Biochemist: A phenylalanine stands out at this site, with a whole cluster of binder side chains gathered around it. It belongs to our target, myosin regulatory light chain cdc4: MSHDAEAKEAFALFDKRGAGSIPASSLGDVLRALGQNPTQKHVTELAAQAGNKDIDYQTFVNILNRPGGYDPAGTEDEFIRGFAVFDKDGTGYIGQGELKYVLTSLGEKLSDDEVDELLSGVPVTSEGTINYVQFVRQILAQ

The starting design is an 89-residue minibinder: SLRILFNRLMAPVRELVSIFDGDELYEILKEAYEEIFGEKFDFKVGEPEYEEFFKLFVKYLNYLIQNGITDIEEVKEAAKKVAEEDKNQ

The predicted pose of the binder on its target:
Amino acid sequence: MSHDAEAKEAFALFDKRGAGSIPASSLGDVLRALGQNPTQKHVTELAAQAGNKDIDYQTFVNILNRPGGYDPAGTEDEFIRGFAVFDKDGTGYIGQGELKYVLTSLGEKLSDDEVDELLSGVPVTSEGTINYVQFVRQILAQ
Amino acid sequence: SLRILFNRLMAPVRELVSIFDGDELYEILKEAYEEIFGEKFDFKVGEPEYEEFFKLFVKYLNYLIQNGITDIEEVKEAAKKVAEEDKNQ
């Protein structure tokens, strides 16, 4: 699928009324659906630059193609390094309760149901820990 | 999909650790904690005190992410603020 077709498809999914525009509040979600990873602060700035109003397709495309917008999608190694922040002793494991706390507390918090879905089928050791390298690999294989 | 949900969660963490070393952030918070509580942090993984610090560290990272902090002096000030708020609870 071409980049232009992909952008049109994503935009159309969030243009629920078919008006040719998306709500400013949807901007971050559309960008992330297309593989960008802006911070919420940056999304807020981009929306403000667009007037904090409904964003038409042309304006959206200009935002999508901004310099630096397409930083590489996360790699397995990058996600593992992210989790390593919580693994002070470098064991490769994180407590199940600790992982759930992280997932429900950090950033754009996941709901309990979303966490249960992500952890479904993830092996837990007899000590109550999870191999987060395996967890990352399992998620990325989906 | 699960990949999209995972990217939503990890994108802010990934951005934060691309700017600041995670071990550096941990030590900054630990130092602020020791200064404010007046005691050395010497607890091991699995001890209740370590688990309380783990929660404080998650709270600290969330504060940095939510406020878009990218300056090292603000990172240090945030550690003191978060530790002070924890002590007053």
């Amino acid at each position: 699928m071409s980049h232009d077709a992909e952008a049109k498809e994503a935009f159309a999914l969030f243009d629920k009324r078919g008006a040719g525009s998306i709500p400013a509040s949807s901007l971050g979600d559309v960008l992330r659906a297309l593989g960008q990873n802006p911070t919420q602060k940056h999304v807020t700035e981009l929306a403000a630059q667009a007037g904090n109003k409904d964003i038409d397709y042309q304006t959206f495309v200009n935002i999508l193609n901004r310099p630096g917008g397409y930083d590489p999608a996360g790699t397995e190694d990058e996600f593992i390094r992210g989790f390593a922040v919580f693994d002070k002793d470098g064991t490769g494991y994180i407590g199940q309760g600790e992982l759930k706390y992280v997932l429900t507390s950090l950033g754009e918090k996941l709901s309990d149901d979303e966490v249960d879905e992500l952890l479904s089928g993830v092996p837990v050791t007899s000590e109550g820990t999870i191999n987060y390298v395996q967890f990352v690999r399992q998620i990325l294989a989906q | 999909s699960l990949r999209i949900l995972f990217n939503r969660l990890m994108a802010p963490v990934r951005e934060l650790v691309s700017i600041f070393d995670g071990d550096e952030l941990y030590e900054i918070l630990k130092e602020a904690y020791e200064e404010i509580f007046g005691e050395k942090f010497d607890f091991k993984v699995g001890e209740p005190e370590y688990e309380e610090f783990f929660k404080l560290f998650v709270k600290y990272l969330n504060y940095l992410i939510q406020n878009g902090i990218t300056d090292i002096e603000e990172v240090k000030e945030a550690a003191k603020k978060v530790a002070e708020e924890d002590k007053n609870q």

Structural biologist: That is target Phe86, which meets the binder's third helix. The first helix lies along target Phe79, Phe83 and Leu103. All the structures and binding effects we discuss are computed, not measured.

Biochemist: The start is our reference until something beats it. The first trial makes Leu9Phe, Glu15Phe and Leu61Lys, where the old residues touch target Leu103, Thr39 and Phe86, respectively. Is that an upgrade?

Structural biologist: No, a large predicted downgrade, with no reliable binding pose. Burying a lysine against Phe86 could be costly, but so could the added rings.

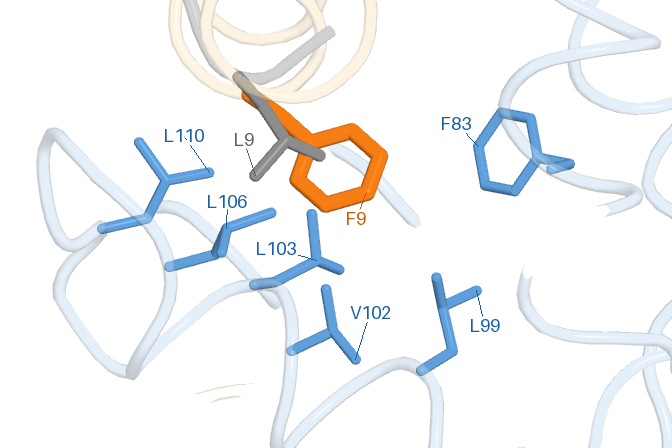
Leu9Phe near target Phe83, Leu103 and Leu106, with the old side chain gray, the new one orange and target residues blue. Here and below, any dashes link polar atoms that lie close in one sampled model; the text follows the consensus of the predictions, so the two can differ.

Biochemist: Next come Ala11Gly and Asn62Asp. Binder Ala11 touches target Asn37, while Asn62 meets target Leu106 and hydrogen-bonds to the Gly107 backbone. I need a binder at least as good as the reference. Does this clear that bar?

Structural biologist: Yes, it is predicted to surpass it, and becomes the reference. Gly11 only grazes Asn37. Asp62 keeps the old contacts and adds a salt bridge to target Lys109, a plausible source of the gain, though neither swap is tested alone.

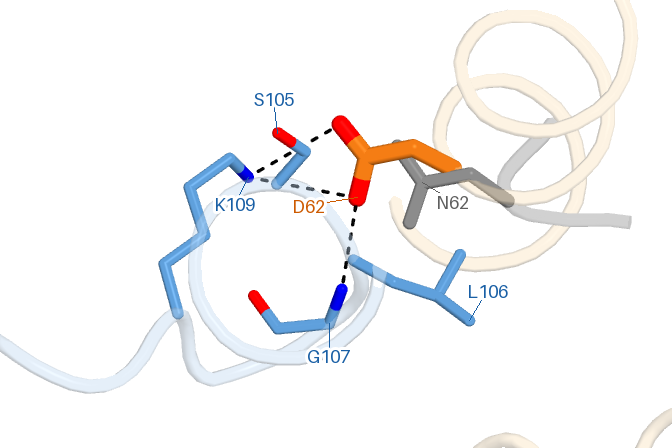
Asn62Asp beside target Leu106, Gly107 and Lys109.

Biochemist: Binder Arg3 rests on target Leu140 and bonds to its backbone; Glu15 meets target Thr39 and the Gln40 backbone. How do Arg3Gln and Glu15Thr change affinity?

Structural biologist: They probably leave it unchanged, by the predictions, so the reference stays. Gln3 skims target Ile139 and Gln142, and Thr15 has no lasting partner, suggesting the old contacts contribute little.

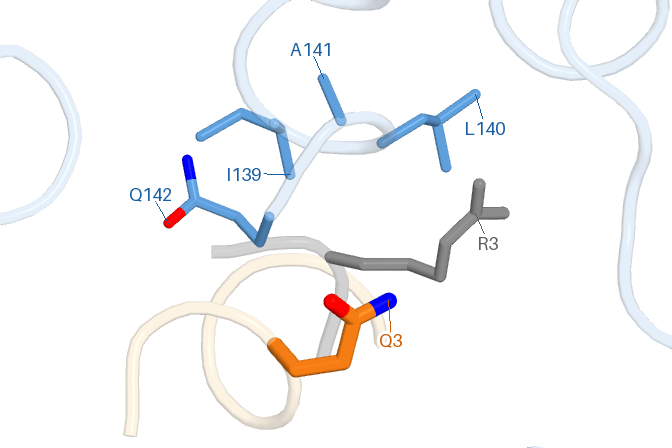
Arg3Gln near target Ile139, Leu140 and Gln142.

Biochemist: Leu5Met changes a contact with target Glu114, and Asp62Met replaces the partner of target Lys109. Are they tolerated without loss of affinity?

Structural biologist: No, predicted affinity is lost. Met5 adds target Leu110, but Met62 keeps only Leu106. Giving up both the salt bridge and the backbone hydrogen bond may outweigh the extra packing.

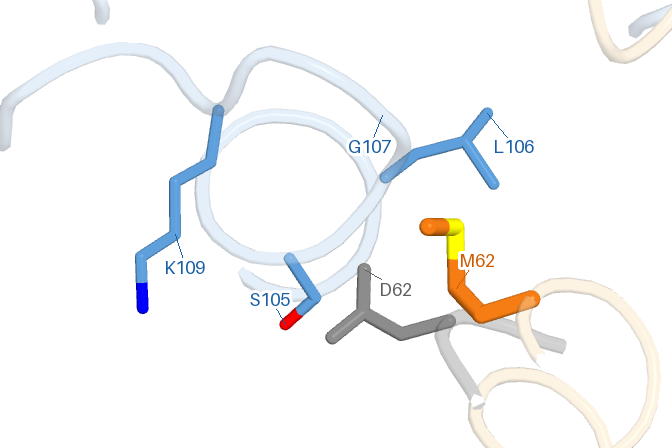
Asp62Met beside target Leu106, Gly107 and Lys109.

Biochemist: Take Arg3Lys, at target Leu140, with Val13Ile, at target Gly82 and Leu106. Is that an upgrade?

Structural biologist: No, more of a predicted sidegrade, and it isn't kept. Lys3 preserves the arginine's contacts, and Ile13 also reaches target Phe86. Both swaps conserve the chemistry, which may be why little changes.

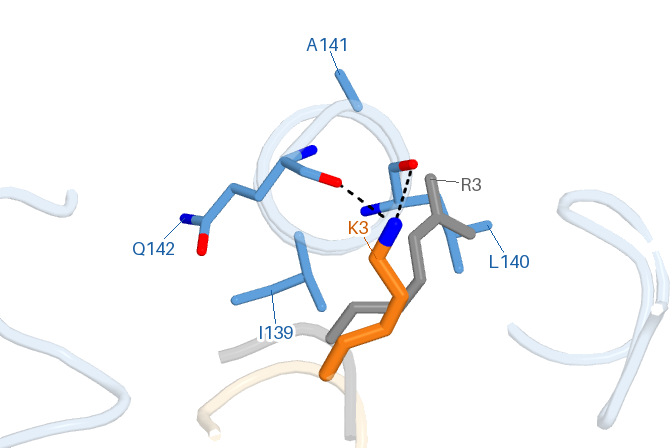
Arg3Lys near target Ile139, Leu140 and Gln142.

Biochemist: Now Ile4Met and Phe54Arg. Binder Ile4 brushes target Gly35, and Phe54 sits against target Phe86, Glu98 and Val102. Does this variant at least match the reference?

Structural biologist: No, it is predicted to fall far short. Met4 reaches target Ala10 and Ala33. Arg54 forms a salt bridge with Glu98 but leaves Phe86 and Val102, and binder Phe57 loses Phe86 too. A charge pair seems a poor substitute for that hydrophobic cluster, although Met4 may share the blame.

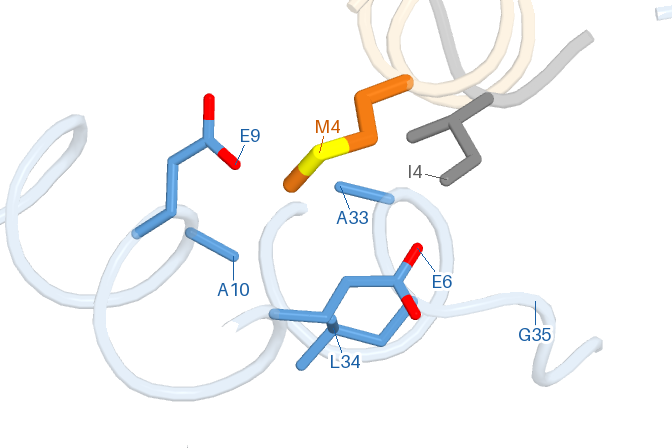
Ile4Met near target Ala10, Ala33 and Gly35.

Biochemist: How does affinity change with Arg3Asn and Leu9Trp, replacing residues that touch target Leu140 and Leu103?

Structural biologist: Probably not at all, as modelled, and the reference stands. Asn3 makes only glancing contact. Trp9 spreads across target Phe83, Val102, Leu103, Leu106 and Leu110 and adds backbone hydrogen bonds. However, binder Arg8 loses its bridge to target Glu108, and binder Met10 and Val13 leave target Gly82, so the bulk may cost what it gains.

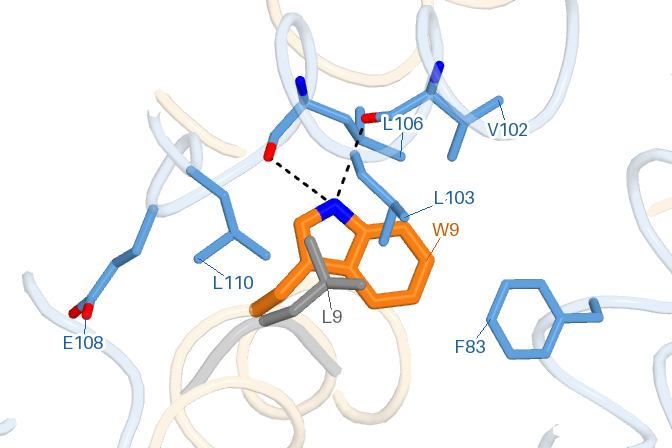
Leu9Trp among target Phe83, Val102, Leu103, Leu106 and Leu110.

Biochemist: Consider Arg3Tyr, Tyr50His, Lys55Ala and Asp62Glu. On the target, Arg3 holds Leu140, Tyr50 skims Lys88 and Glu98, Lys55 touches Tyr101, and Asp62 pairs with Lys109. Is the set tolerated?

Structural biologist: No, much of the predicted affinity is lost. Yet Tyr3 still touches Leu140, His50 hydrogen-bonds to Glu98, Ala55 keeps Tyr101, and Glu62 keeps the salt bridge. The contacts don't explain a drop this large.

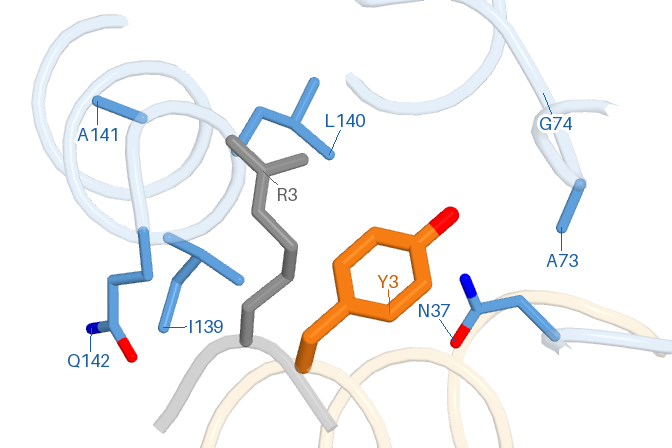
Arg3Tyr near target Asn37, Ile139 and Leu140.

Biochemist: Next are Phe6Tyr, Arg8Phe, Phe57Tyr and Asp62Leu. Phe6 nestles among target Phe79, Phe83 and Phe135, and Phe57 covers target Val85 and Phe86. Arg8 pairs with target Glu108 and Glu114, and Asp62 with Lys109. An upgrade?

Structural biologist: No, a steep computed downgrade, and the binder can't be placed with confidence. The swaps put hydroxyls into oily surroundings and remove charges that formed salt bridges; either could be responsible.

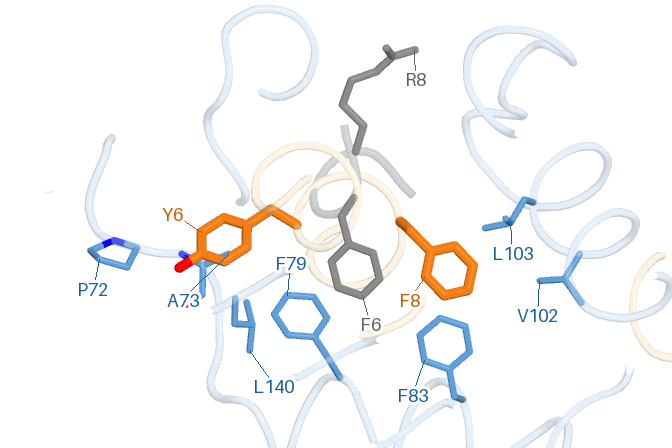
Phe6Tyr and Arg8Phe, with the variant laid onto the earlier design's pose, near target Phe79, Phe83 and Leu103.

Biochemist: What about Leu9Val, Val17Ile and Phe54His? Leu9 touches target Leu103, Val17 touches target Val85, and Phe54 lies on target Phe86, Glu98 and Val102. Does that clear the reference's bar?

Structural biologist: Yes, and surpasses it in the predictions, making it the new reference. Val9 touches target Leu103, Leu106 and Leu110, Ile17 shifts to target Arg81, and His54 keeps Phe86 while hydrogen-bonding to Glu98. Binder Arg8 also gains a backbone bond to target Glu108. Perhaps the smaller valine lets the first helix settle closer, but no swap can take sole credit.

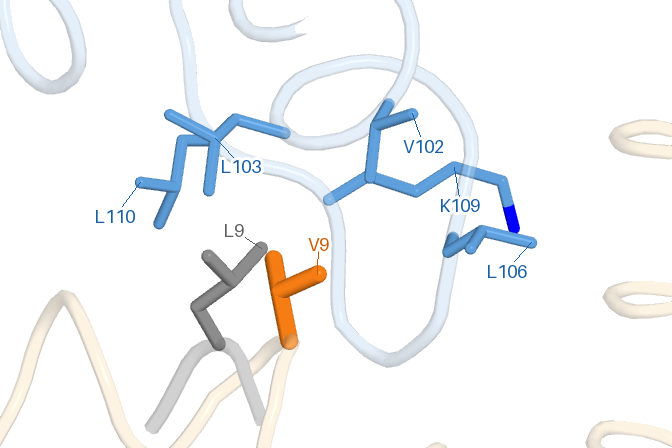
Leu9Val among target Val102, Leu103, Leu106 and Leu110.

Biochemist: Binder Arg3 still holds target Leu140, and Asn7 touches target Arg32. How do Arg3Met and Asn7Glu change affinity?

Structural biologist: They are expected to leave it about the same, so neither is kept. Met3 touches Leu140 without the hydrogen bond, and Glu7 lies against target Ala73 and Phe79. That bond again looks dispensable.

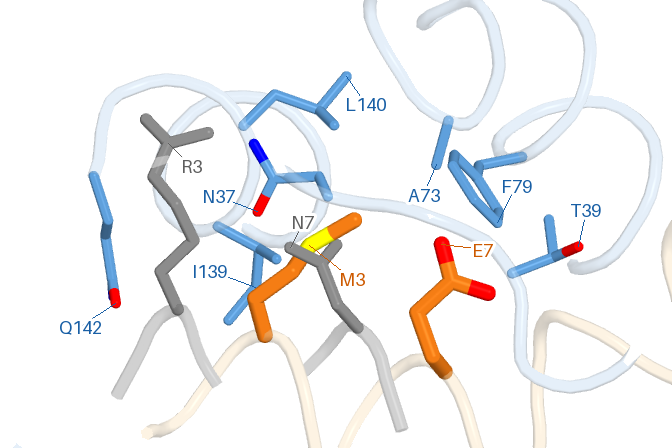
Arg3Met and Asn7Glu near target Ala73, Phe79 and Leu140.

Biochemist: Binder Ser1 and Glu15 have no stable partners in this reference, whereas Asp62 engages target Leu106, Gly107 and Lys109. Are Ser1Arg, Glu15Ile and Asp62Ser tolerated?

Structural biologist: No, computed affinity falls sharply. Arg1 gains a salt bridge to target Glu117, and Ile15 brushes target Asn37. Ser62 trades all the aspartate's contacts for a bond to the target's Ser105 backbone. Losing that hold on the loop is the likeliest cause.

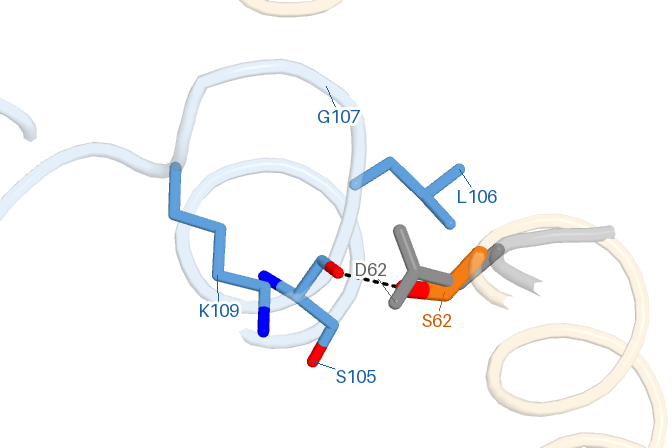
Asp62Ser beside target Ser105, Gly107 and Lys109.

Biochemist: Now Leu5Met, Val13Arg, Val58Ile and Asp62Glu. On the target, Leu5 lies by Leu110 and Leu118, Val13 faces Gly82, Val58 touches Phe86, Tyr101 and Leu106, and Asp62 bridges to Lys109. Is this an upgrade?

Structural biologist: No, a large predicted downgrade, without a trustworthy pose. I suspect Arg13, a long, charged side chain in a close, largely nonpolar space, but the other swaps can't be ruled out.

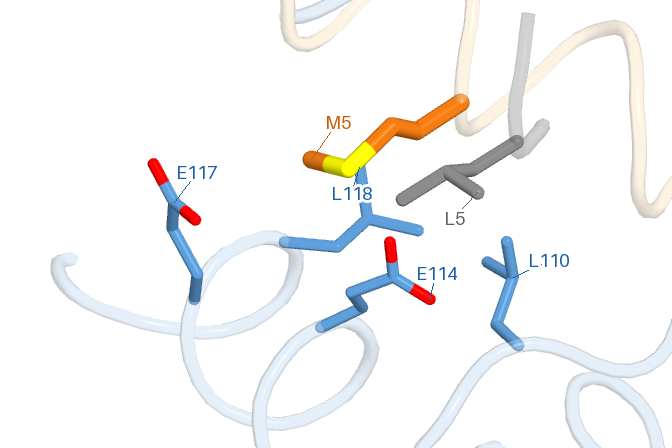
Leu5Met near target Leu110, Glu114, Glu117 and Leu118.

Biochemist: Then Arg3Asn, Gly11Ala, Pro12Asp and Glu49Tyr. Arg3 holds target Leu140, Gly11 grazes target Phe79, Pro12 touches target Gly107, and Glu49 has no regular partner. Is this at least as good as the reference?

Structural biologist: No, it falls short in the predictions. Asn3 and Ala11 hardly meet the target, Asp12 keeps Gly107, and Tyr49 stays unengaged. Binder His54 loses its bond to target Glu98, and Asp12 adds negative charge near target Glu108. Either might matter, but the cause is unclear.

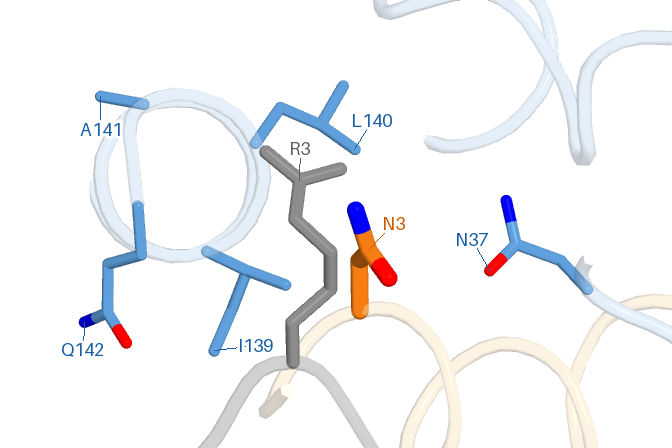
Arg3Asn near target Asn37, Ile139 and Leu140.

Biochemist: Take Leu2Phe, Arg3Asn, Phe6Leu and His54Phe. On the target, Leu2 touches Glu117 and Leu118, Arg3 holds Leu140, Phe6 meets Phe79, Phe83, Phe135 and Ile139, and His54 meets Phe86 and Glu98. How does affinity change?

Structural biologist: It probably rises, by the predictions, and this becomes the reference. Phe2 extends to target Ile139 and Gln142, while Leu6 keeps its pocket apart from Phe135. Phe54 exchanges the hydrogen bond for target Val102, and Asn3 makes little contact. The larger residue at 2 and smaller one at 6 may fit better together, though that pair isn't isolated.

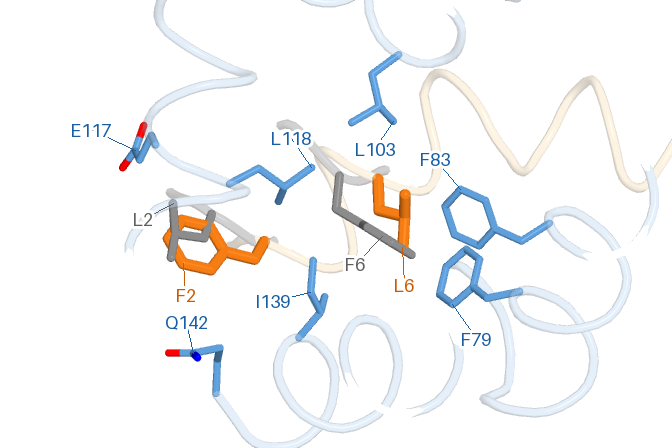
Phe6Leu and Leu2Phe among target Phe79, Phe83, Leu118 and Ile139.

Biochemist: Binder Leu5 touches target Leu110, Glu114 and Leu118, and Phe57 covers target Val85 and Phe86. Are Leu5Arg and Phe57Val tolerated?

Structural biologist: No, modelled affinity is lost. Arg5 keeps its neighbours and adds a salt bridge to target Glu117, but binder Val57 and Ile17 both lose Val85. Thinner packing there may be the cost, or the new charge beside the target's leucines.

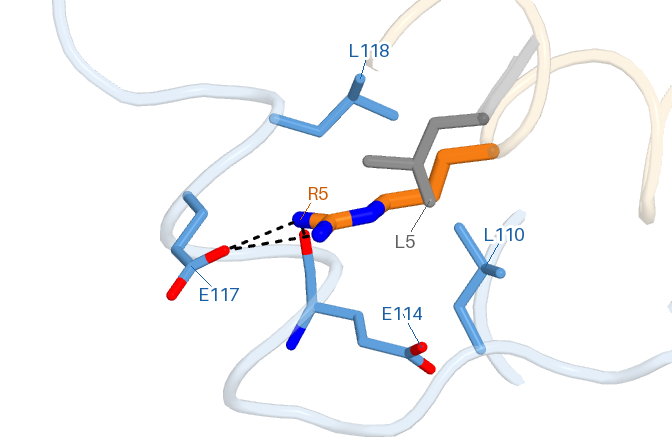
Leu5Arg near target Leu110, Glu114, Glu117 and Leu118.

Biochemist: Which design comes out best overall?

Structural biologist: The current reference, which carries Leu2Phe, Arg3Asn, Phe6Leu, Leu9Val, Ala11Gly, Val17Ile and Asn62Asp. It has a confidently modelled interface and is predicted to bind far better than the start: SFNILLNRVMGPVRELISIFDGDELYEILKEAYEEIFGEKFDFKVGEPEYEEFFKLFVKYLDYLIQNGITDIEEVKEAAKKVAEEDKNQ

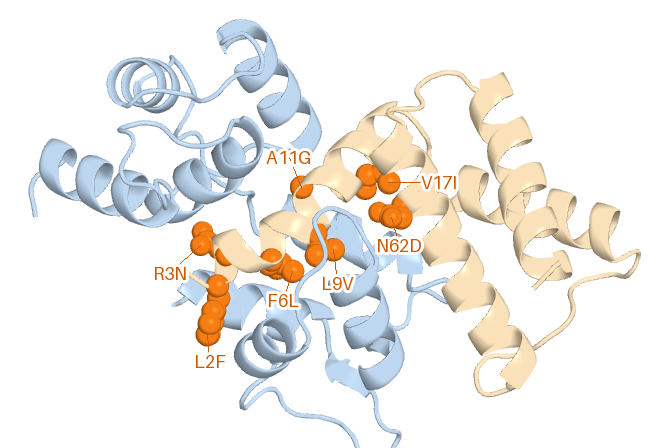
The final complex, with the target pale blue, the binder pale orange and side chains that differ from the start as orange spheres.

Biochemist: So what does this target want from a binder?

Structural biologist: The predictions favor a hydrophobic face edged with matching charges. On the binder's first helix, that means Phe2 and Leu5 against target Leu118, Leu6 and Met10 against target Phe79 and Phe83, and a nonpolar residue at 9, where valine suffices. On the third helix, they favor rings at 54 and 57, with Val58 and Leu61 completing the cluster around target Phe86.

At the edge, they favor aspartate at 62 for target Gly107 and Lys109, and Arg8 for target Glu108 and Glu114. Binder position 3 accepts several side chains. The changes to avoid, all inferred from combined swaps, are replacing Asp62, shrinking Phe57 and putting long, positively charged residues at 13, 54 or 61. In these predictions, a new salt bridge does not make up for lost packing around target Val85 and Phe86.